The surface to be covered here is a mixed one. An exposed strand offers backbone hydrogen-bonding groups, a greasy patch of phenylalanine and valine lies beside it, and serines, threonines and charged loop residues surround both. A binder has to satisfy the strand's polar backbone, bury the apolar patch, and still present polar groups where the surface turns polar. The target is the DUF7848 domain-containing protein from Streptomyces, and the binder is a minibinder of 83 residues. Every structure and every verdict below is a computed inference; no binding has been measured.

Target sequence: MSRQTFKFADWTTTPDPKASATYSVFCRDSLNGADDDRNEDAEPCGWSFSVLDDKAEADKQQKAHVEDAGHRFFVEVSTCPTVVTPPPGSVLAGRLARLERATR

Starting binder sequence: SDEINIFFDLKKNKVSVISRAKKLSIEEQIELIQLVILASTLVNLADSDEEKIKIIKKFKSILEEEYPDVKINLEVKVSDEDQ

Predicted starting complex, target first:
Amino acid sequence: MSRQTFKFADWTTTPDPKASATYSVFCRDSLNGADDDRNEDAEPCGWSFSVLDDKAEADKQQKAHVEDAGHRFFVEVSTCPTVVTPPPGSVLAGRLARLERATR
Amino acid sequence: SDEINIFFDLKKNKVSVISRAKKLSIEEQIELIQLVILASTLVNLADSDEEKIKIIKKFKSILEEEYPDVKINLEVKVSDEDQ
């Protein structure tokens, strides 16, 4: 097992400011409610909400669903488009900058 | 019954989806959301509201064909000016 610095330790990964993140919440409850540890034959709720960029709105809608239906168990799925940047001044950074200028 | 409500706000370039889709697994619902995201990307690249609406109408038609047992409700907000 190595204790050395990872090869990519001084690289950065940042959110892409030109792309949208997604925030989705999917109800896992059945129509018979969350307090019931019944089997998988119960009819699923099927409720979900998704939105671009506005995580607070997804959180709000999730809590509204708790209030409206009494359902508390969810799957949350999100995407975060990112840009990976090599260290400034590295050989690869120079190569990528030249490639970016060469593509139209 | 099952329905999916998709809201495009062209002024704010925002999209949201609220659904009740008991017949679709969560995995199938995630795939549908990815299609909505792709459609939103295409809408954001369009140069005019007319082109955006055209893309949205074609997208609705595609969803209705792909998911015939689910009611697809698609609403478009073009302006936030009051009447």

In the starting model, binder strand 2 lies along the target strand that runs from Ser48 to Leu52. Binder residues Val15, Val17 and Ser19 make backbone-to-backbone hydrogen bonds with target Leu52, Ser50 and Ser48. Binder helix 1 covers the apolar patch, with Ile26 and Ile30 against target Phe26, Val75 and Val77. Between these elements, binder Arg20, Ala21 and Lys22 meet the target loop from Glu43 to Gly46. This design is the first template. Each mutant is compared with the template current at that point, and a replacement is carried forward only when its mutant becomes the new template.

## Mutant I18V

The I18V replacement leaves the modelled interface neither better nor worse, and the template stands. Binder residue 18 sits on strand 2, where its side chain rests against target Phe49. Valine keeps that contact with slightly less bulk. Both side chains are apolar and branched, which probably explains why the exchange is neutral.

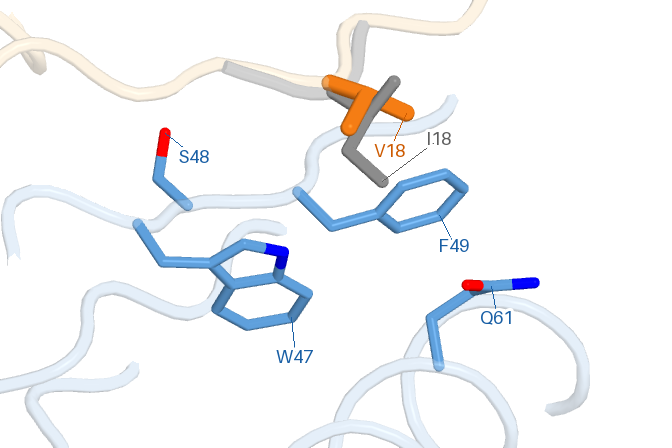
I18V, with the old side chain in gray, the new one in orange and target residues Trp47, Ser48, Phe49 and Gln61 in blue. The close-ups each come from a single predicted structure, whose polar contacts are dashed; the discussion ignores those that don't recur across predictions.

## Mutant R20I

With R20I, the calculation favors neither version, so the template is kept. Arg20, at the end of binder strand 2, hydrogen-bonds through its side chain to the backbone of target Cys45 and also lies against that residue. Isoleucine cannot make the hydrogen bond; it packs on target Trp47 instead, while binder Lys22 gains contact with target Leu31. The new apolar contacts may offset the lost polar one.

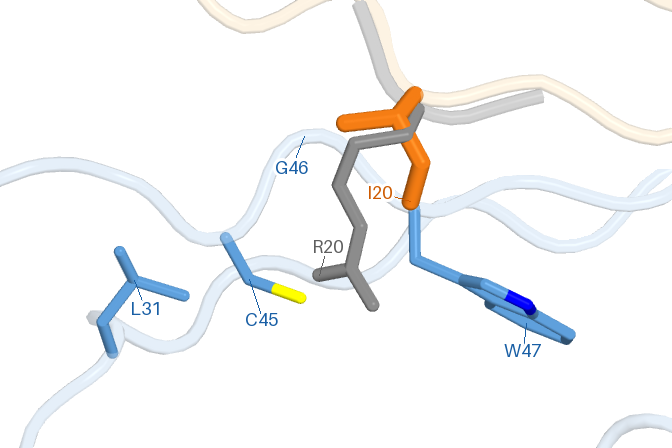
R20I beside target residues Leu31, Cys45, Gly46 and Trp47.

## Mutant T41D

The T41D mutant comes out ahead in the prediction and becomes the template. Residue 41 lies on binder helix 1, at the margin of the interface. Neither the original threonine nor the new aspartate makes a steady contact with the target. The replacement introduces a negative charge, but the contacts do not explain the gain.

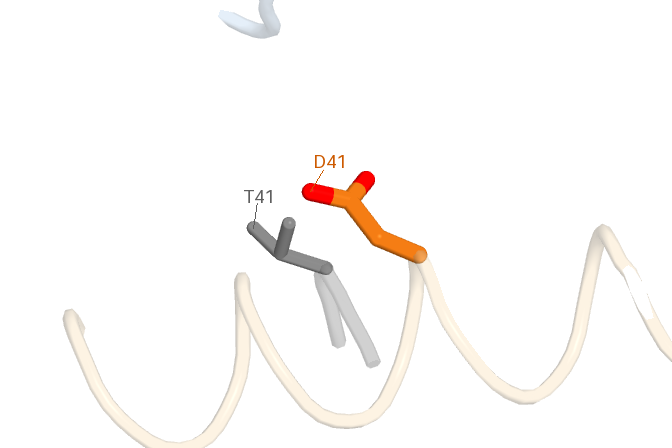
T41D on the binder helix, with no target residue close enough to be drawn.

## Mutant V17I

The modelled interface improves with V17I, which is carried forward alongside T41D. Residue 17 is in the middle of binder strand 2, where its backbone pairs with that of target Ser50. This pairing survives the replacement, and the larger isoleucine side chain now also packs on Ser50. The added apolar bulk is a likely source of the gain.

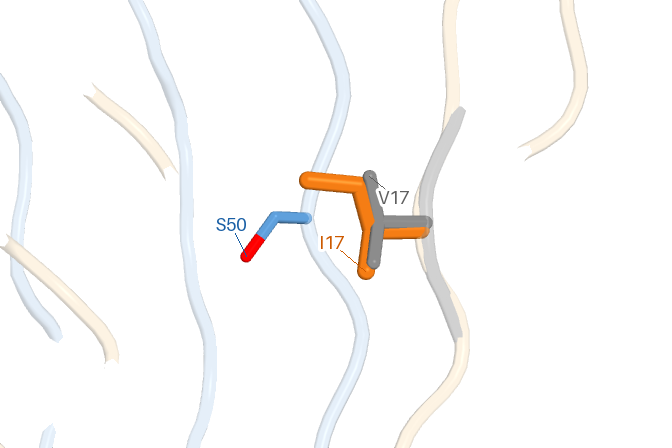
V17I, shown with target residue Ser50.

## Mutant I17N

At the same position, I17N makes the modelled interface deteriorate sharply, and the template keeps Ile17. Asparagine retains the backbone pairing with target Ser50 and adds side-chain hydrogen bonds to target Ser48 and Ser50, as well as contact with target Phe49. Around it, however, binder Ser16 loses its contact with Phe49, binder Gln29 loses its hydrogen bond to Ser48, and binder Ile33 shifts from Ser50 to Phe26. The likely lesson is that extra hydrogen bonds do not repay the loss of an apolar side chain here.

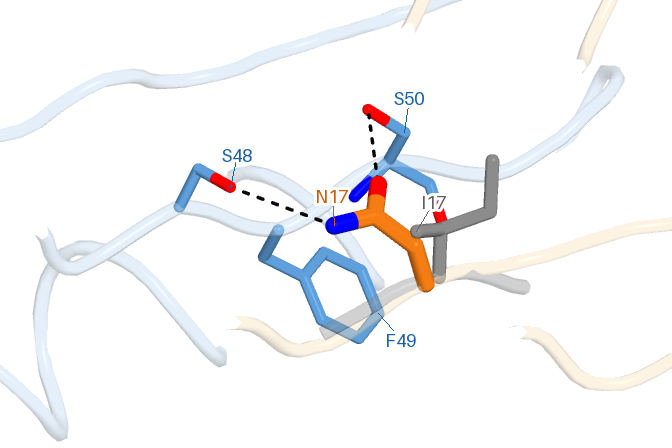
I17N, shown with target residues Ser48, Phe49 and Ser50.

## Mutant V15F

V15F falls far behind in the prediction, and the template is unchanged. In the template, Val15 on binder strand 2 pairs through its backbone with target Leu52 and packs on the same residue. With phenylalanine, the model no longer places the binder on the target with any confidence, so there are no contacts to compare. The aromatic ring is much larger than valine and may be too bulky for this position.

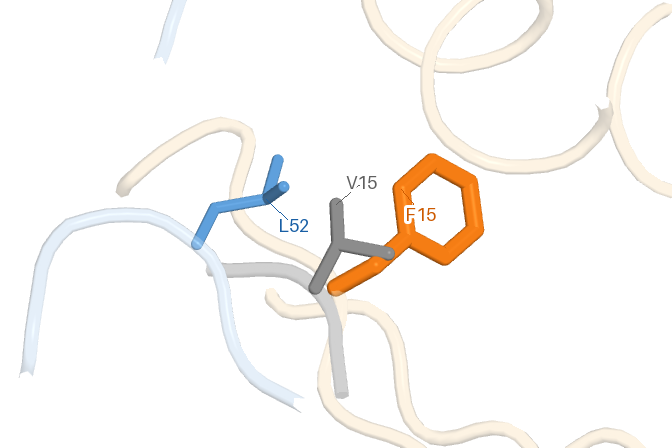
V15F, shown with target residue Leu52.

## Mutant I37R

I37R is favored by the calculation and joins the template. Residue 37, on binder helix 1, faces the target's polar edge, and isoleucine packs there on Thr22. Arginine keeps that contact and extends it to target Ser20, while neighboring binder Gln34 gains a hydrogen bond to Thr22. A long, polar side chain plausibly suits these hydroxyl-bearing residues better than a purely apolar one.

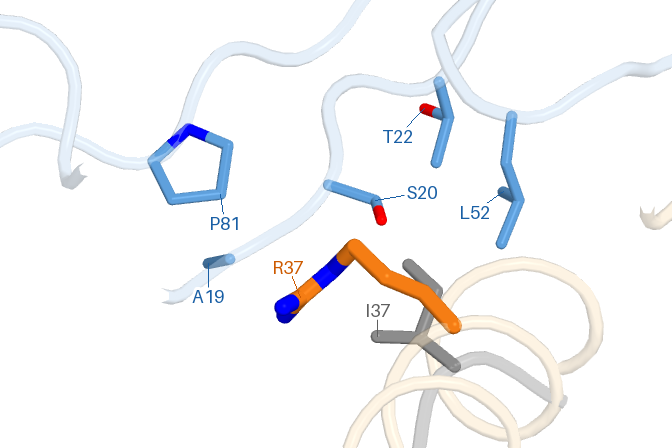
I37R, shown with target residues Ala19, Ser20, Thr22, Leu52 and Pro81.

## Mutant S16M

For S16M the prediction shows no meaningful change, and Ser16 stays in the template. This binder strand residue touches target Phe49 and Val51. Methionine, larger and apolar, touches the same pair. Its extra bulk brings no new partner, which may be why nothing is gained.

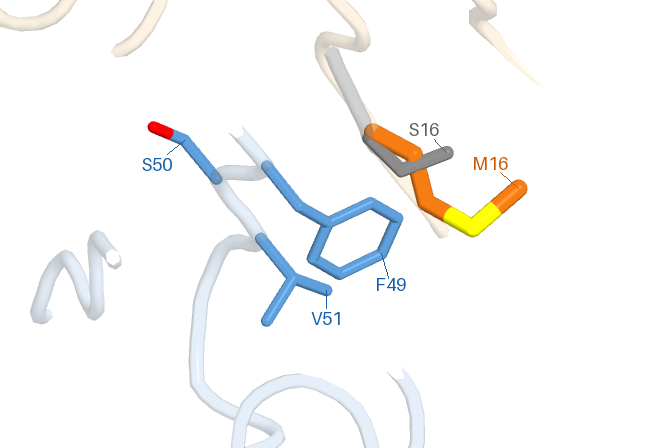
S16M, shown with target residues Phe49, Ser50 and Val51.

## Mutant R20K

R20K comes out level with the template, which therefore keeps arginine. In the current template, Arg20 hydrogen-bonds to the backbone of target Cys45 and packs on target Trp47. Lysine preserves the hydrogen bond but gives up the tryptophan contact. Both side chains are long and positively charged, a similarity that probably limits the effect.

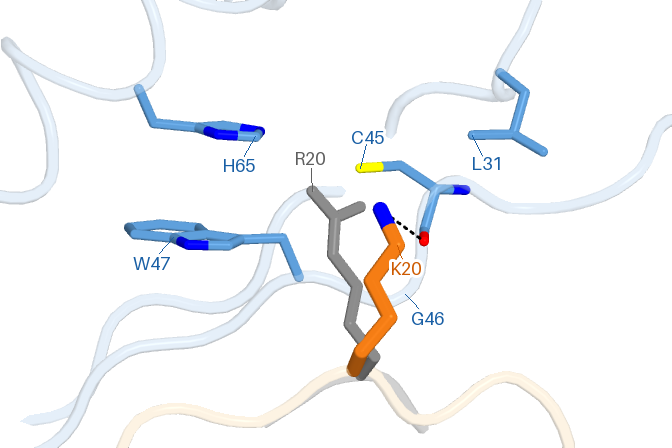
R20K, shown with target residues Leu31, Cys45, Gly46, Trp47 and His65.

## Mutant I30L

The calculation rates I30L on a par with the template, and the replacement is not carried forward. Ile30 of binder helix 1 packs on target Phe26 and Val77, in the heart of the apolar patch. Leucine makes the same contacts. The two side chains are equally apolar and of the same size, so a neutral result is unsurprising.

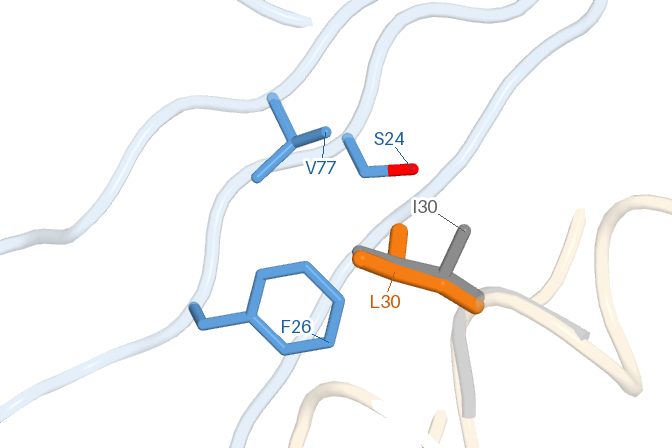
I30L, shown with target residues Ser24, Phe26 and Val77.

## Mutant A21R

A21R is strongly disfavored by the calculation, and Ala21 remains. This residue sits in the loop after binder strand 2, where its backbone pairs with that of target Gly46. The pairing persists with arginine, but binder Lys22 loses its contact with target Pro44 and binder Gln34 its hydrogen bond to Thr22. Other contacts appear, including hydrogen bonds from binder Ser19 to target Ser48 and from binder Arg37 to the backbone of target Ser20. The contacts alone do not account for so large a drop; the much greater size of arginine is a possible cause.

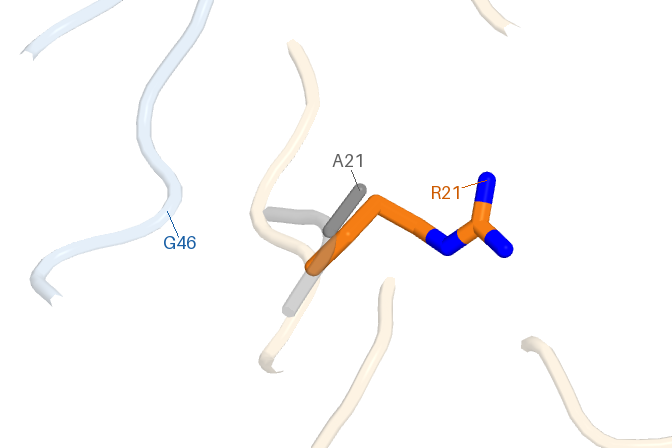
A21R, shown with target residue Gly46.

## Mutant S16Q

S16Q makes no real difference to the modelled interface, and the template is retained. Like serine, glutamine at this binder strand position touches target Phe49 and Val51. Elsewhere, binder Asp41 picks up a hydrogen bond to the backbone of target Ser20. The larger polar side chain appears to be accommodated without adding a direct partner.

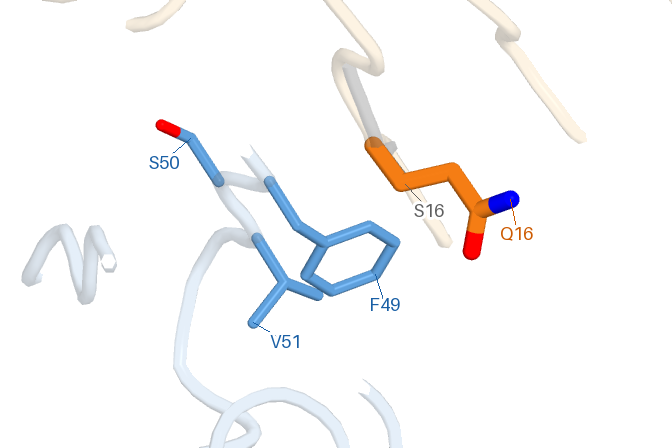
S16Q, shown with target residues Phe49, Ser50 and Val51.

## Mutant R20Q

R20Q neither gains nor loses ground in the prediction, so Arg20 is kept. Glutamine still hydrogen-bonds to the backbone of target Cys45, though it no longer packs on target Trp47. It has no charge, which suggests that a positive charge is not essential at this position.

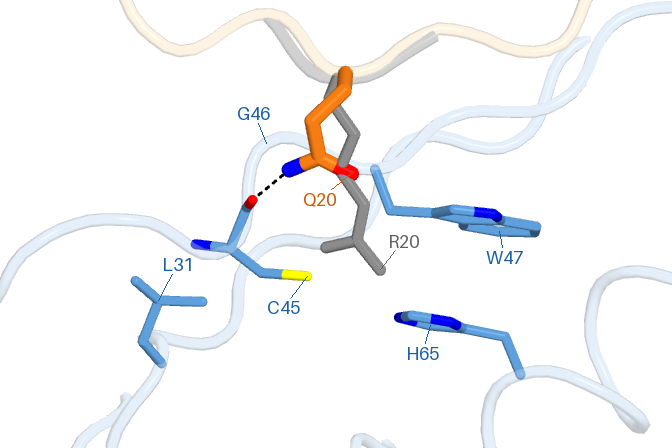
R20Q, shown with target residues Leu31, Cys45, Gly46, Trp47 and His65.

## Mutant I26V

The I26V mutant is indistinguishable from the template in the calculation and is set aside. Ile26, near the start of binder helix 1, packs on target Phe26 and Val75. The shorter valine keeps Phe26 but loses Val75. Remaining apolar against the phenylalanine may be enough to hold the prediction steady.

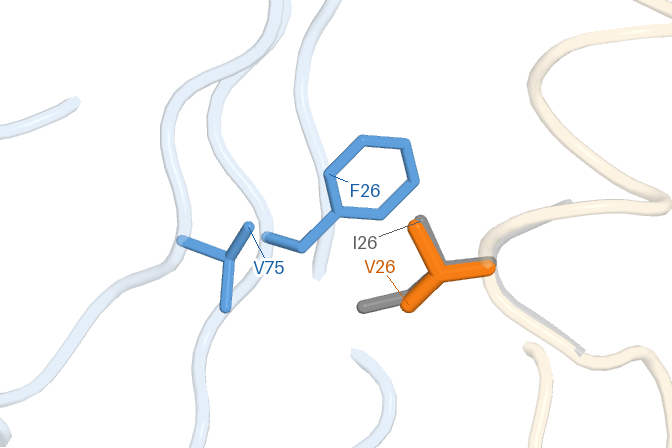
I26V, shown with target residues Phe26 and Val75.

## Mutant D41Q

D41Q matches the template in the prediction, and Asp41 stays. In the current model, Asp41 makes only marginal contact with target Lys18, Ala19 and Ser20. Glutamine hydrogen-bonds to the backbone of Lys18, and binder Arg37 gains a hydrogen bond to the backbone of Ser20, while binder Gln34 loses the one to Thr22. These gains and losses may cancel. The result also gives no sign that a negative charge is required here.

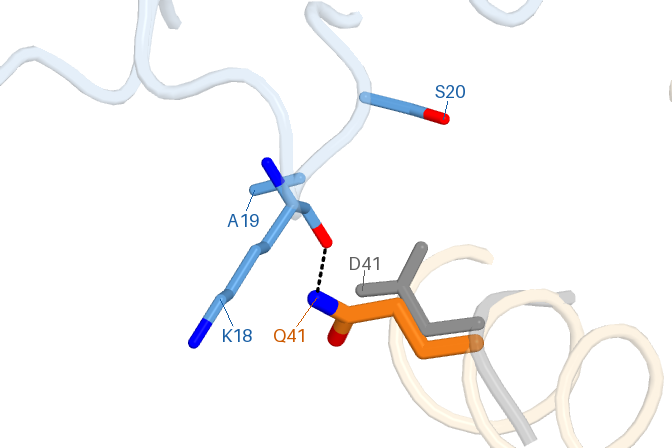
D41Q, shown with target residues Lys18, Ala19 and Ser20.

## Mutant V15Y

With V15Y, the modelled interface deteriorates badly, and the template retains Val15. Tyrosine keeps both the backbone pairing with target Leu52 and the packing on it. Nearby, binder Arg20 moves from target Trp47 to Cys45, binder Ile33 trades Thr22 for Phe26, and binder Gln34 loses its hydrogen bond to Thr22. As with phenylalanine, the size of the aromatic side chain is the likeliest problem.

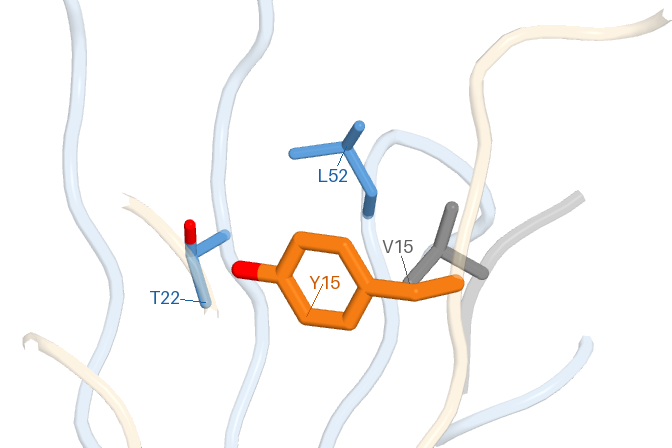
V15Y, shown with target residues Thr22 and Leu52.

## Mutant A21D

A21D leaves the prediction essentially where it was, and the template is not replaced. Aspartate loses the backbone pairing with target Gly46 and touches that residue only marginally; binder Arg20 also loses its hydrogen bond to Cys45. In return, binder Lys22 packs on Gly46, and binder Asp41 packs on target Ala19 and hydrogen-bonds to the backbone of Ser20. The new contacts may compensate for those lost.

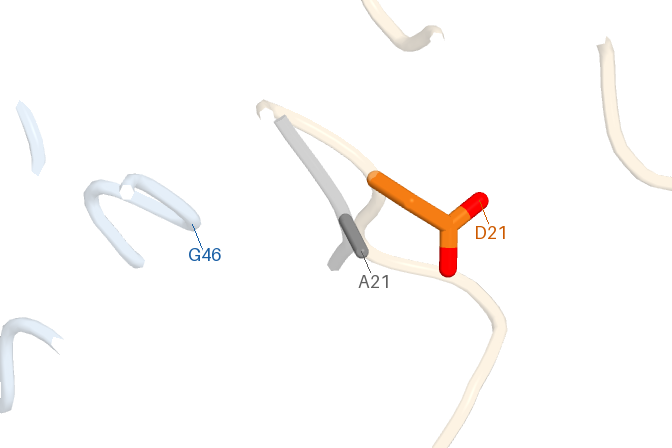
A21D, shown with target residue Gly46.

## Mutant S19T

S19T produces no clear shift in the calculation, and Ser19 is kept. The backbone of this binder strand residue pairs with that of target Ser48. Threonine maintains the pairing and adds a side-chain hydrogen bond to Ser48. Since both residues carry a hydroxyl group, the replacement is a mild one, and the extra bond brings no visible benefit.

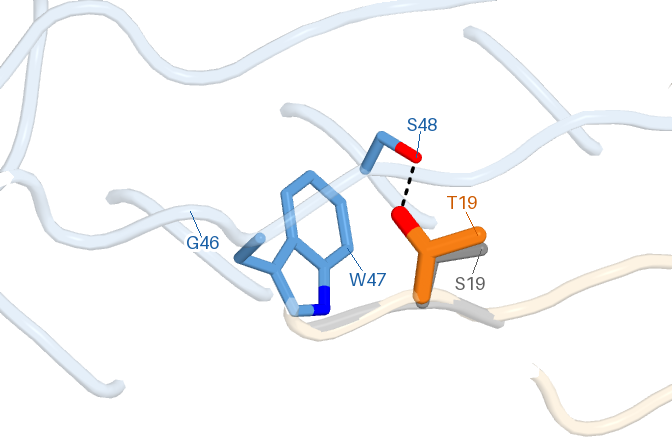
S19T, shown with target residues Gly46, Trp47 and Ser48.

## Mutant R20L

R20L comes out behind in the prediction, and the template stays as it is. Leucine packs on target Gly46 and Trp47 but cannot hydrogen-bond to the backbone of Cys45. Binder Arg37 gains hydrogen bonds to target Thr79 and the backbone of Ser20, while binder Gln34 loses its bond to Thr22. Loss of the polar side chain may contribute, but isoleucine, tested here in an earlier template, also lacks that bond and is neutral, so the cause remains uncertain.

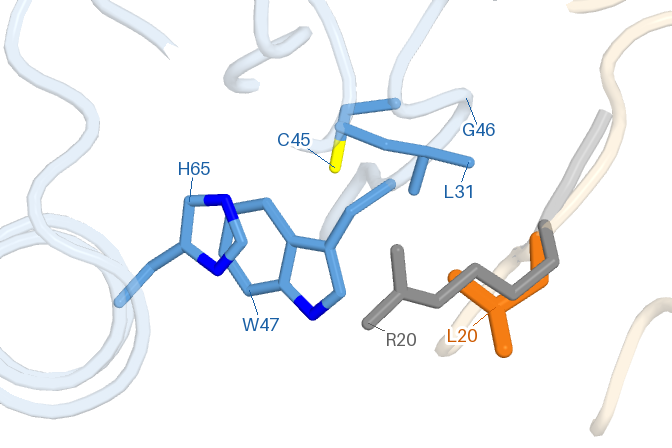
R20L, shown with target residues Leu31, Cys45, Gly46, Trp47 and His65.

## The final design

The best design overall is the last template, V17I+I37R+T41D, which the calculation places far ahead of the starting design. Its predicted interface is confident and keeps the strand pairing and the helix packing on the apolar patch.

Final binder sequence: SDEINIFFDLKKNKVSIISRAKKLSIEEQIELIQLVRLASDLVNLADSDEEKIKIIKKFKSILEEEYPDVKINLEVKVSDEDQ

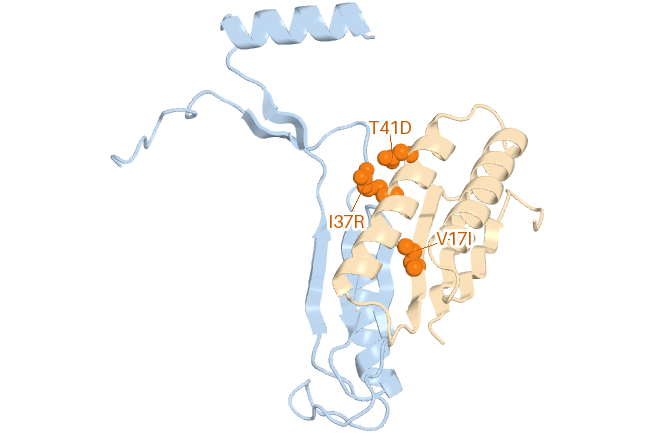
The whole final complex, with the target in pale blue, the binder in pale orange and the side chains that differ from the start as orange spheres.

## What this target wants from a binder

The predictions favor a binder strand paired with target residues Ser48 to Leu52, with a helix packed beside it. At position 15, against Leu52, they favor compact valine and count heavily against phenylalanine and tyrosine. At position 17, against Ser50, isoleucine is preferred to valine, and asparagine is a poor choice even though it forms more hydrogen bonds.

Positions 26 and 30 carry the helix's contact with Phe26 and its valine neighbors. Apolar side chains serve there, and modest changes of shape are tolerated; polar ones are untested. Positions 16, 18 and 19 are also forgiving toward the replacements tried.

Near Ser20 and Thr22, the predictions favor arginine over isoleucine at position 37. Aspartate at position 41 improves on threonine for reasons the contacts do not show, and glutamine does equally well there.

Around the Cys45 loop, arginine, lysine and glutamine are interchangeable at position 20. Leucine is disfavored, while isoleucine is neutral in an earlier template, so the case against apolar residues is only tentative. At position 21, alanine or aspartate is acceptable, but arginine is best avoided.

The broader lesson is that a longer list of contacts does not guarantee a better prediction. Side chains that fit the paired strand matter more here than extra hydrogen bonds.